Shaping an antibody against a HEAT repeat protein

The target is a HEAT repeat domain-containing protein from Azospirillum argentinense, possibly a single domain of it.

Target sequence: METLIRLLQTDLSAEDAAEVPAVIKDVSQDNERTAAAAVRLRGMLSKLGKPAHDVAIKVISDIASATAKKFLGL

Starting antibody Fv: VH: EVQLQQSGAELVRPGASVKLSCTASGFTFTKHFMHWVKQRPEQGLEWIGRINPVNGDTEYDPSFQGKATITADTSSNTAYLELSSLTSEDTAVYYCTRSSEKTRRAMDYWGQGTSVTVSS VL: DIQMTQSPASLSASVGETVTITCRASGNLDGEVAWYQQKQGKSPQLLVYNTDNLMDGVPSRFSGSGSGTQYSLKINSLQPEDFGSYYCQHTDFGAIVTFGGGTKLEVK

In silico complex, binder last:
């Protein structure tokens, strides 16, 4: 969880980085915000290089809700 | 134009603390991480840490944990570096710098540096 | 943590020569290498980011390259203003920034 947050934050603006914890929380839950959070997470993932992206995908596969996985193509 | 204006030179005694400032202008302060970098005389660059000024989140090189404290004040667009329990090893020039998502976390603008001299 | 080993530590060259400075990482990187120039008595300046992207205003005689564990900065046809110190830099996944040890480029 913490590793994923740090990994996503390092390629984001300070403003966008501050949002990462909430995005991850909504992706891990199955609530009304989950679909939007998954779409936003997909955009964050697209900014990562291959090594970071591979680590992020592994962690997301472990924590994401079924709804979020569907929007992420996992 | 982007500017990072650092506070003036410091002459301090061992065991004291010092707090350096770095005031930003010419860009949106809350869009950038602010970093501090140490350079001892005739030595290379050492990253100290960074702060997200939006939420105060910090990250430090392990060798500066307990030595350095980084803070920021968005009302004054100023980042701070506090160094505690000063020794001769803390004698250096200290730079503030910002990083940008557009340059993949590279530090694209640097302050002029603040000289800190620790002497008895 | 990924360590950056920069070589050579110092280099003497003449105006007009071509030089190459290298950085080796202890593990694979994702093109997240930056290069800085620091002239005597001045702050560092960013030259290259993301391995091979030149900052605006940097002369085209500078170029960056590399992949995996090895990255290079090449300076074609050295000019008098190019002498100084050069540093590579990487930011790891945990947001820890690591600089190479530096290369002092001196006039022969």

Numbering runs sequentially along each chain, without an antibody scheme. Binder residues are marked VH or VL, and unmarked residues belong to the target. The site stretches from Arg6 to Ala18, across helices joined by a loop at Leu12 and Ser13, and includes a neighbouring patch around Pro51.

At the start, the first and second VH loops cover Ala14 to Ala18, the third faces Thr10 to Ser13, and VL reaches Leu7, Pro51 and Ala52. All structures and outcomes here are computed, with each verdict resting on a model's score for the interface and none on an experiment. Each variant is built on and compared with the best design so far, called the template.

Problem. What follows from changing VH aspartate 57 to glutamine and VL alanine 95 to glycine?

Solution. The variant is superior by the score and becomes the template. Before and after, VH position 57 only grazes Gln9 and VL position 95 only grazes Thr10. Elsewhere, VH Glu101 gains a salt bridge to Lys47 while VH Arg104 loses one to Asp11. These contacts do not clearly explain the gain.

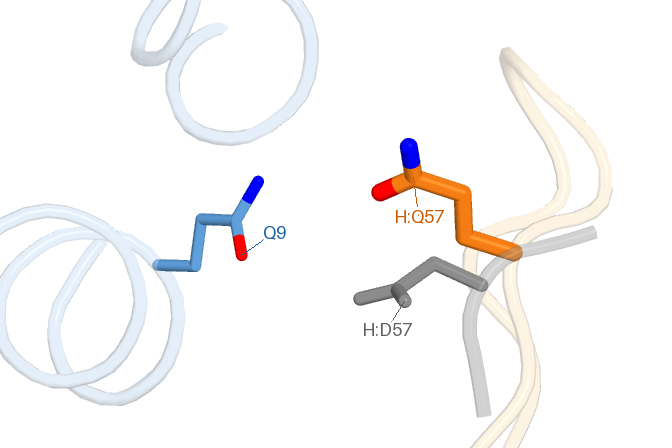
VH aspartate 57 to glutamine near Gln9, with the old side chain gray, the new one orange and the target's residues blue. In every panel, a dashed line is a polar contact in that particular model; the discussion ignores those that don't recur across predictions.

Problem. How does VH valine 54 to methionine fare alongside VL aspartate 92 to asparagine?

Solution. Predicted affinity is far lower, and the model cannot place the antibody reliably. VH Val54 nestles against Ala14, Glu15 and Ala18 in the template, whereas VL Asp92 hardly reaches Thr10. Methionine may be too long for that close fit, though the replacements are not tested separately.

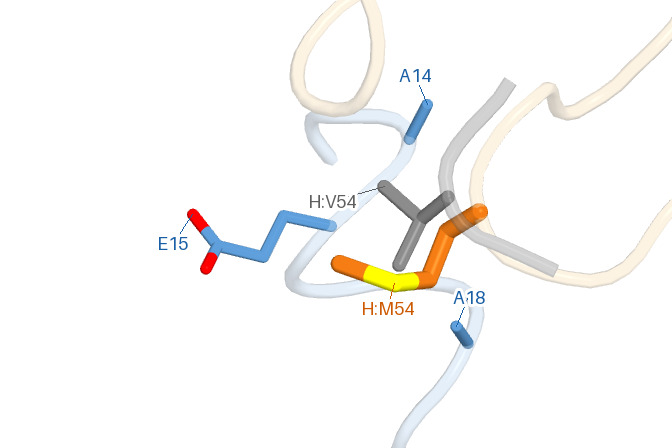
VH valine 54 to methionine, beside Ala14, Glu15 and Ala18.

Problem. Suppose we change VH glutamate 101 to tyrosine and VL glycine 94 to histidine. What happens?

Solution. This variant is far less likely to bind, by the model, and its placement is uncertain. VH Glu101 lies against Ser13 and pairs with Lys47, although it also sits near the like-charged Asp16. Tyrosine gives up the charge, and histidine adds bulk where VL Gly94 skims Arg6 and Thr10. Either could be responsible.

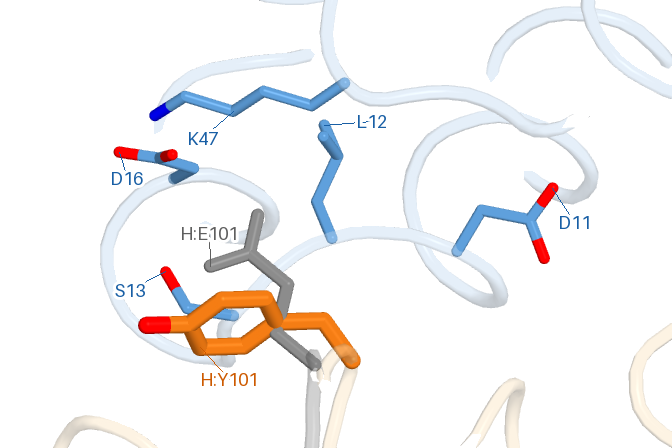
VH glutamate 101 to tyrosine, with Ser13, Asp16 and Lys47.

Problem. What about VH serine 99 to arginine with VL methionine 55 to alanine?

Solution. The pair is predicted to strengthen binding, and both are carried forward. VH Ser99 has no stable contact, but arginine reaches the backbone of Gln9, Thr10 and Leu12 with hydrogen bonds. Its long, donor-rich side chain suits the carbonyls typically exposed where a helix ends. VL position 55 stays off the interface, so arginine is the likelier contributor.

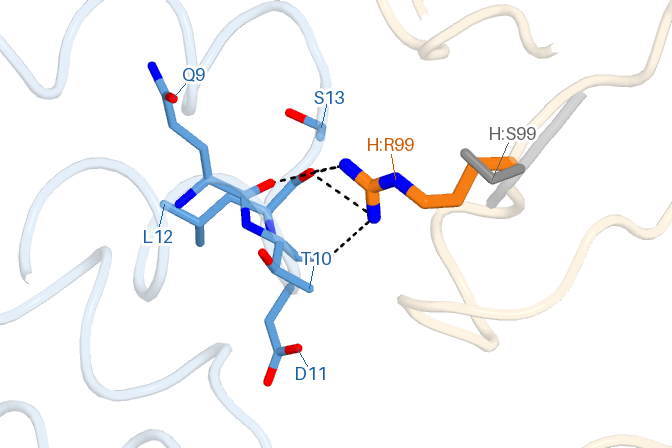
VH serine 99 to arginine, beside the stretch from Gln9 to Ser13.

Problem. Take VH valine 54 to isoleucine, VH arginine 104 to glycine and VL aspartate 92 to tryptophan. What do you expect?

Solution. The result is far inferior by the score. VH Ile54 keeps only Ala18 of valine's partners. VH Arg104, which in this template again pairs with Asp11 and also leans on Leu48 and Gly49, gives way to a glycine with no lasting contact. VL Trp92 remains marginal, and the side-chain hydrogen bond between VH Thr30 and Glu15 disappears. Both VH replacements plausibly contribute.

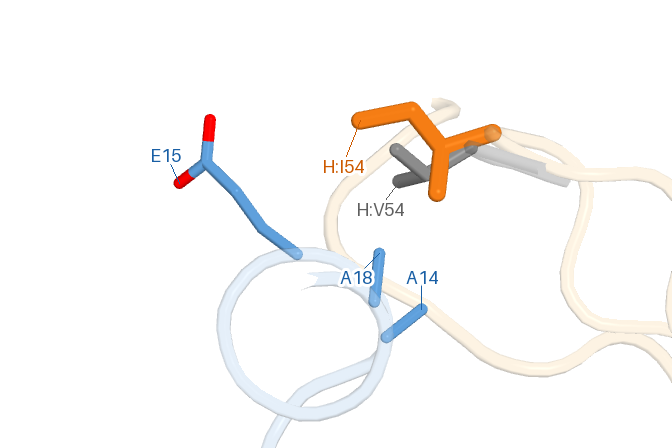
VH valine 54 to isoleucine, beside Ala14, Glu15 and Ala18.

Problem. Where do VH arginine 99 to histidine and VL glycine 95 to alanine lead?

Solution. Predicted affinity is lower. The shorter histidine merely brushes Thr10 and Leu12, without arginine's bonds to the backbone. The template's backbone hydrogen bonds from VL Gly95 and VL Phe93 to Thr10 also go. A new bond from VH Gln57 to Gln9 apparently cannot compensate.

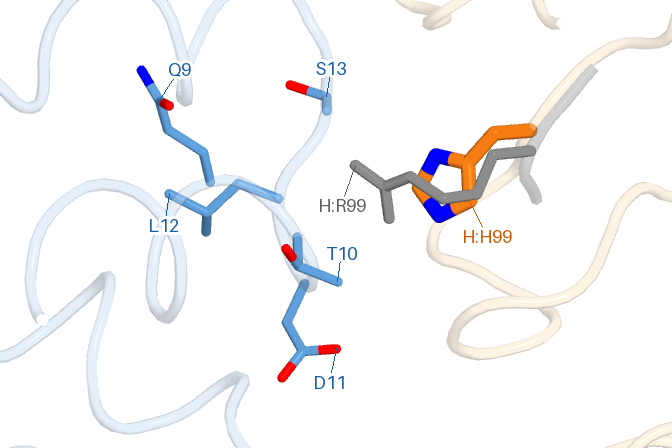
VH arginine 99 to histidine, with Gln9, Thr10 and Leu12.

Problem. What is the effect of VH threonine 28 to aspartate, VH asparagine 52 to lysine and VL glycine 94 to glutamate?

Solution. Together they are predicted to weaken binding greatly, and no dependable complex emerges. VH Asn52 sits against Ala14 and hydrogen bonds to its backbone, a short-range job for which lysine seems too long. The other two positions are peripheral, though VH Asp28 might repel Glu15.

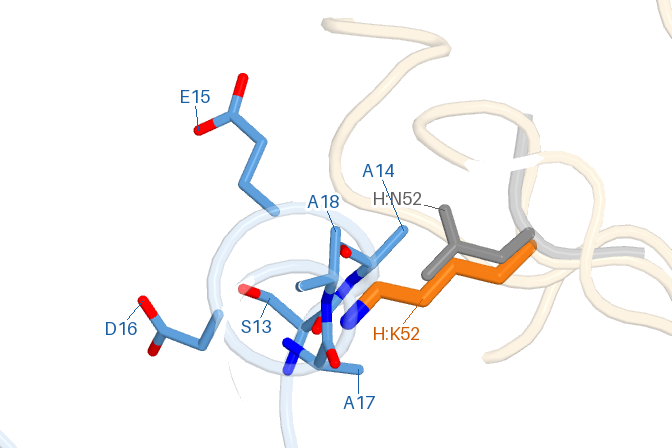
VH asparagine 52 to lysine, laid onto the template's pose near Ser13 to Ala18.

Problem. Now combine VH glutamine 57 to aspartate, VL aspartate 30 to tyrosine and VL glycine 94 to alanine. How does that compare?

Solution. The variant is more likely to bind, by the model, and takes over as template. The restored VH Asp57 now forms a salt bridge with Arg6. VL Tyr30 keeps the contact with Pro51, offering a ring that generally suits proline, and VL Ala94 still only skims Arg6 and Thr10. The gain comes even though VH Arg50 now lies near the like-charged Arg6 and VH Arg99 releases Gln9. No single replacement can claim it.

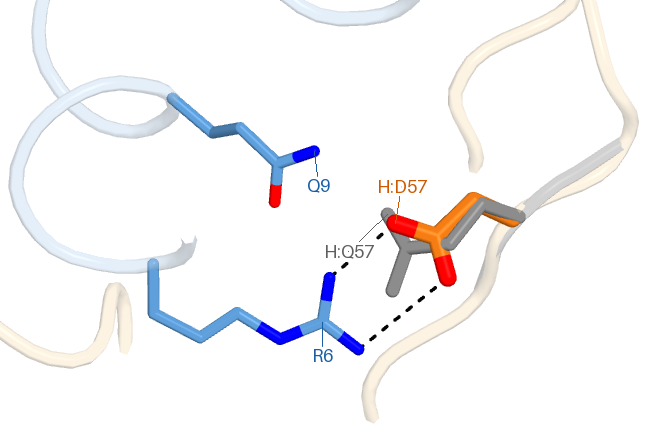
VH glutamine 57 to aspartate, with Arg6 and Gln9.

Problem. What comes of VH aspartate 57 to tyrosine plus VH arginine 104 to isoleucine?

Solution. By the score, this is far inferior. Tyrosine rests on Gln9 and isoleucine on Asp11, but their predecessors' salt bridges to Arg6 and Asp11 are gone. New contacts elsewhere, including a hydrogen bond from VH Arg50 to Thr10, seem a poor exchange for matched charges.

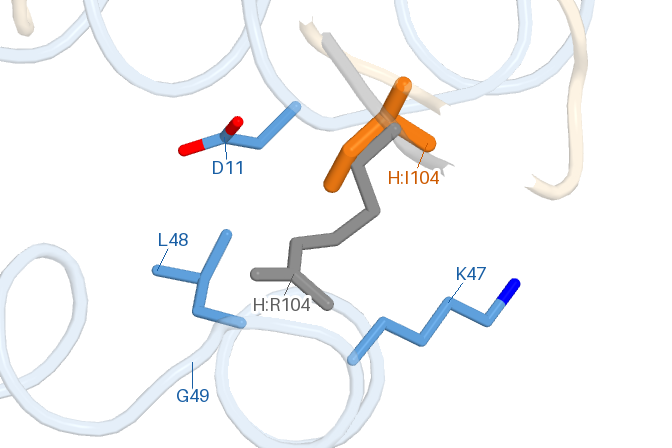
VH arginine 104 to isoleucine, with Asp11 and Lys47 to Gly49.

Problem. And if we change VH arginine 104 to serine and VH arginine 105 to asparagine?

Solution. Predicted affinity is much lower. Both arginines form salt bridges with Asp11 in the template. Serine loses hold of the target, while asparagine hydrogen bonds to Asp11 and the Thr10 backbone. The VL backbone bonds to Thr10 vanish too. Neutral polar groups appear unable to stand in for positive charge here.

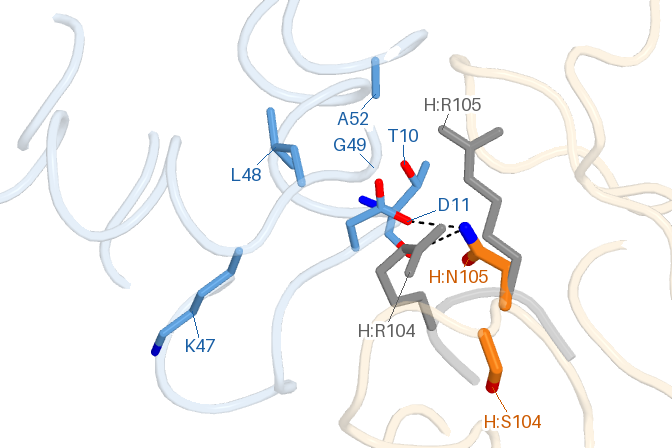
VH arginine 104 to serine and VH arginine 105 to asparagine, around Thr10 and Asp11.

Problem. How does the model judge VH glutamate 59 to leucine with VL aspartate 92 to arginine?

Solution. The score is essentially unchanged, so the template stays. Leucine drops a salt bridge to Arg6, perhaps tolerably because VH Asp57 still supplies one. VL position 92 remains at the fringe of Thr10 despite its reversed charge.

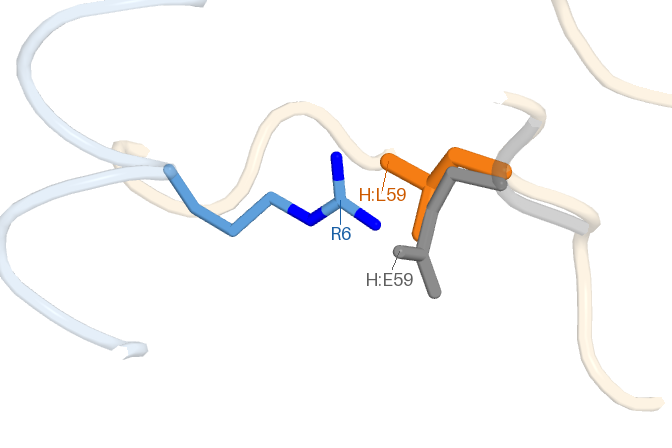
VH glutamate 59 to leucine, beside Arg6.

Problem. Consider VH arginine 50 to tyrosine, VH arginine 105 to glutamate and VL alanine 94 to isoleucine. What is your prediction?

Solution. Binding is far less likely, by the model, which finds no convincing arrangement. Glutamate puts a negative charge where VH Arg105 pairs with Asp11, so repulsion is a reasonable suspect. Removing VH Arg50 might ease repulsion from Arg6, but the tyrosine and the bulkier VL Ile94 may bring costs of their own.

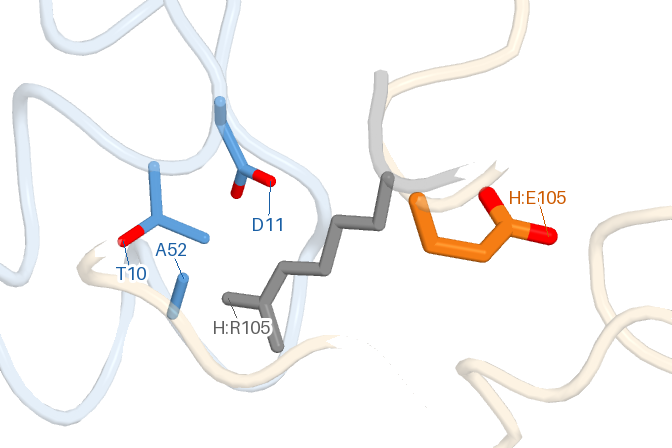
VH arginine 105 to glutamate, laid onto the template's pose near Thr10, Asp11 and Ala52.

Problem. What do VH threonine 28 to isoleucine and VL glycine 95 to proline do?

Solution. They are predicted to weaken binding sharply, leaving the pose unresolved. VH Thr28 scarcely meets Glu15, but VL Gly95 makes a backbone hydrogen bond with Thr10. Proline lacks an amide hydrogen and restricts loop shape, making it the more probable cause.

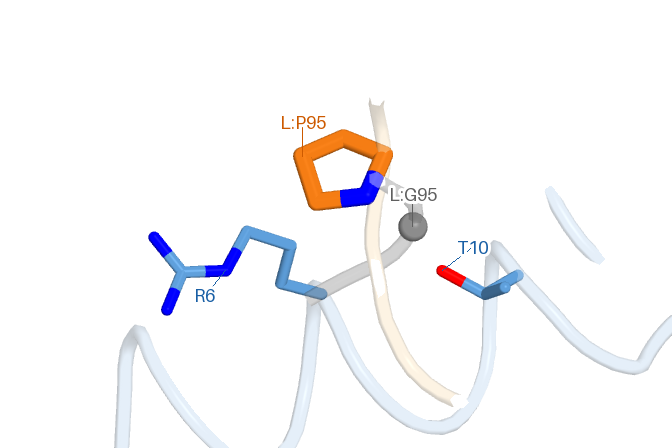
VL glycine 95 to proline, with Arg6 and Thr10.

Problem. How about VH glutamate 101 to aspartate and VL phenylalanine 93 to tyrosine?

Solution. The variant is inferior by the score. VL Phe93 lies against Leu7, Pro51, Ala52 and Val55, whereas tyrosine retains only Leu7 and the backbone bond with Thr10. Its hydroxyl may be unwelcome in this nonpolar patch. The shorter VH Asp101 also draws back from Ser13, and VH Arg104 loses its salt bridge to Asp11.

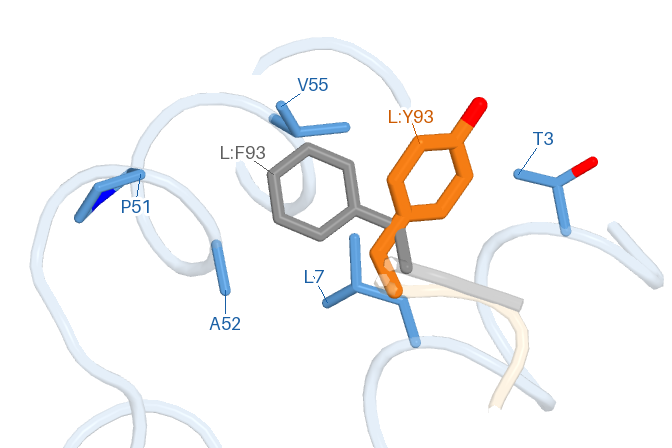
VL phenylalanine 93 to tyrosine, among Leu7, Pro51, Ala52 and Val55.

Problem. What results from VH aspartate 57 to glycine, VH threonine 58 to aspartate and VL aspartate 92 to glutamate?

Solution. Predicted affinity is lower. Glycine forfeits the salt bridge to Arg6, and VH Asp58 next door makes no consistent contact. VL Glu92 stays at the edge of Thr10. An acid's exact position seems to matter more than the loop's net charge.

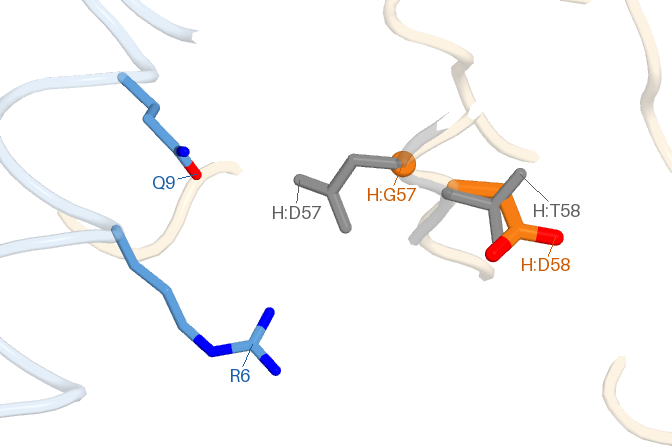
VH aspartate 57 to glycine and VH threonine 58 to aspartate, near Arg6 and Gln9.

Problem. What happens with VH threonine 30 to isoleucine and VH aspartate 57 to phenylalanine?

Solution. The model makes this variant less likely to bind. Isoleucine still touches Glu15 and preserves the bond between their backbones, but has no hydroxyl for threonine's other hydrogen bond. Phenylalanine settles against Gln9 in place of the salt bridge to Arg6. Either polar loss could matter.

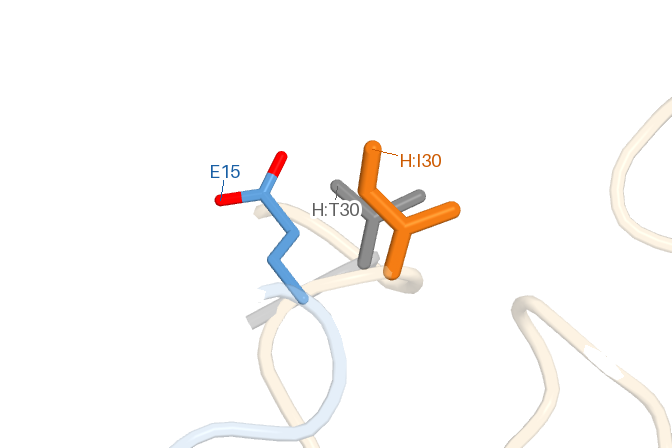
VH threonine 30 to isoleucine, beside Glu15.

Problem. How do VH arginine 50 to glycine and VH arginine 99 to tyrosine turn out?

Solution. The pair is far inferior by the score, with no trustworthy structure. Tyrosine probably cannot reproduce the bonds from VH Arg99 to the Thr10 and Leu12 backbone. Glycine removes a like charge near Arg6 but might loosen the antibody's own loop, so the cause remains open.

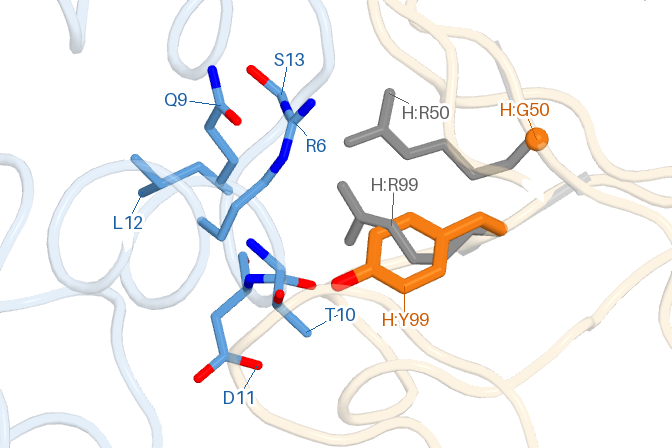
VH arginine 99 to tyrosine and VH arginine 50 to glycine, laid onto the template's pose near Arg6, Thr10 and Leu12.

The best design overall is the eighth variant, far superior to the start by the score and with a confidently predicted interface. It carries VH Arg99 and VL Tyr30, VL Ala55, VL Ala94 and VL Gly95, while VH position 57 is back to its original aspartate.

Final design: VH: EVQLQQSGAELVRPGASVKLSCTASGFTFTKHFMHWVKQRPEQGLEWIGRINPVNGDTEYDPSFQGKATITADTSSNTAYLELSSLTSEDTAVYYCTRRSEKTRRAMDYWGQGTSVTVSS VL: DIQMTQSPASLSASVGETVTITCRASGNLYGEVAWYQQKQGKSPQLLVYNTDNLADGVPSRFSGSGSGTQYSLKINSLQPEDFGSYYCQHTDFAGIVTFGGGTKLEVK

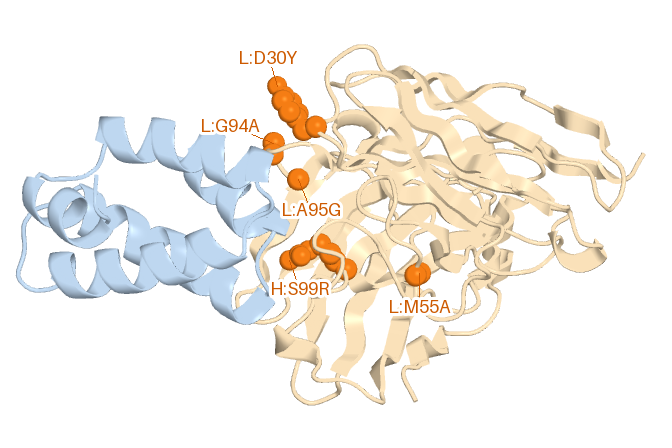
The whole final complex, with the target pale blue, the binder pale orange and side chains that differ from the start as orange spheres.

What, then, does this target want? Since every variant combines replacements, the preferences at single positions are inferences. The predictions favor arginines around the helix end at Thr10 to Leu12, with VH Arg99 bonding to the backbone and VH Arg104 and VH Arg105 pairing with Asp11. In the final setting they favor an acid at VH position 57 facing Arg6, while VH Glu59 looks dispensable.

Along Ala14 to Ala18 they favor compact side chains: VH Thr30 and VH Asn52 for hydrogen bonds and VH Val54 for a snug fit, beside the untested VH Lys31 and VH Phe33. On the other side they favor nonpolar VL Phe93 in the Leu7 and Pro51 patch and flexible VL Gly95 at Thr10, and they accommodate VL Tyr30 on Pro51. They argue against neutral or acidic substitutes for the arginines at Asp11, larger side chains against Ala14, a hydroxyl on VL Phe93 and proline at VL position 95.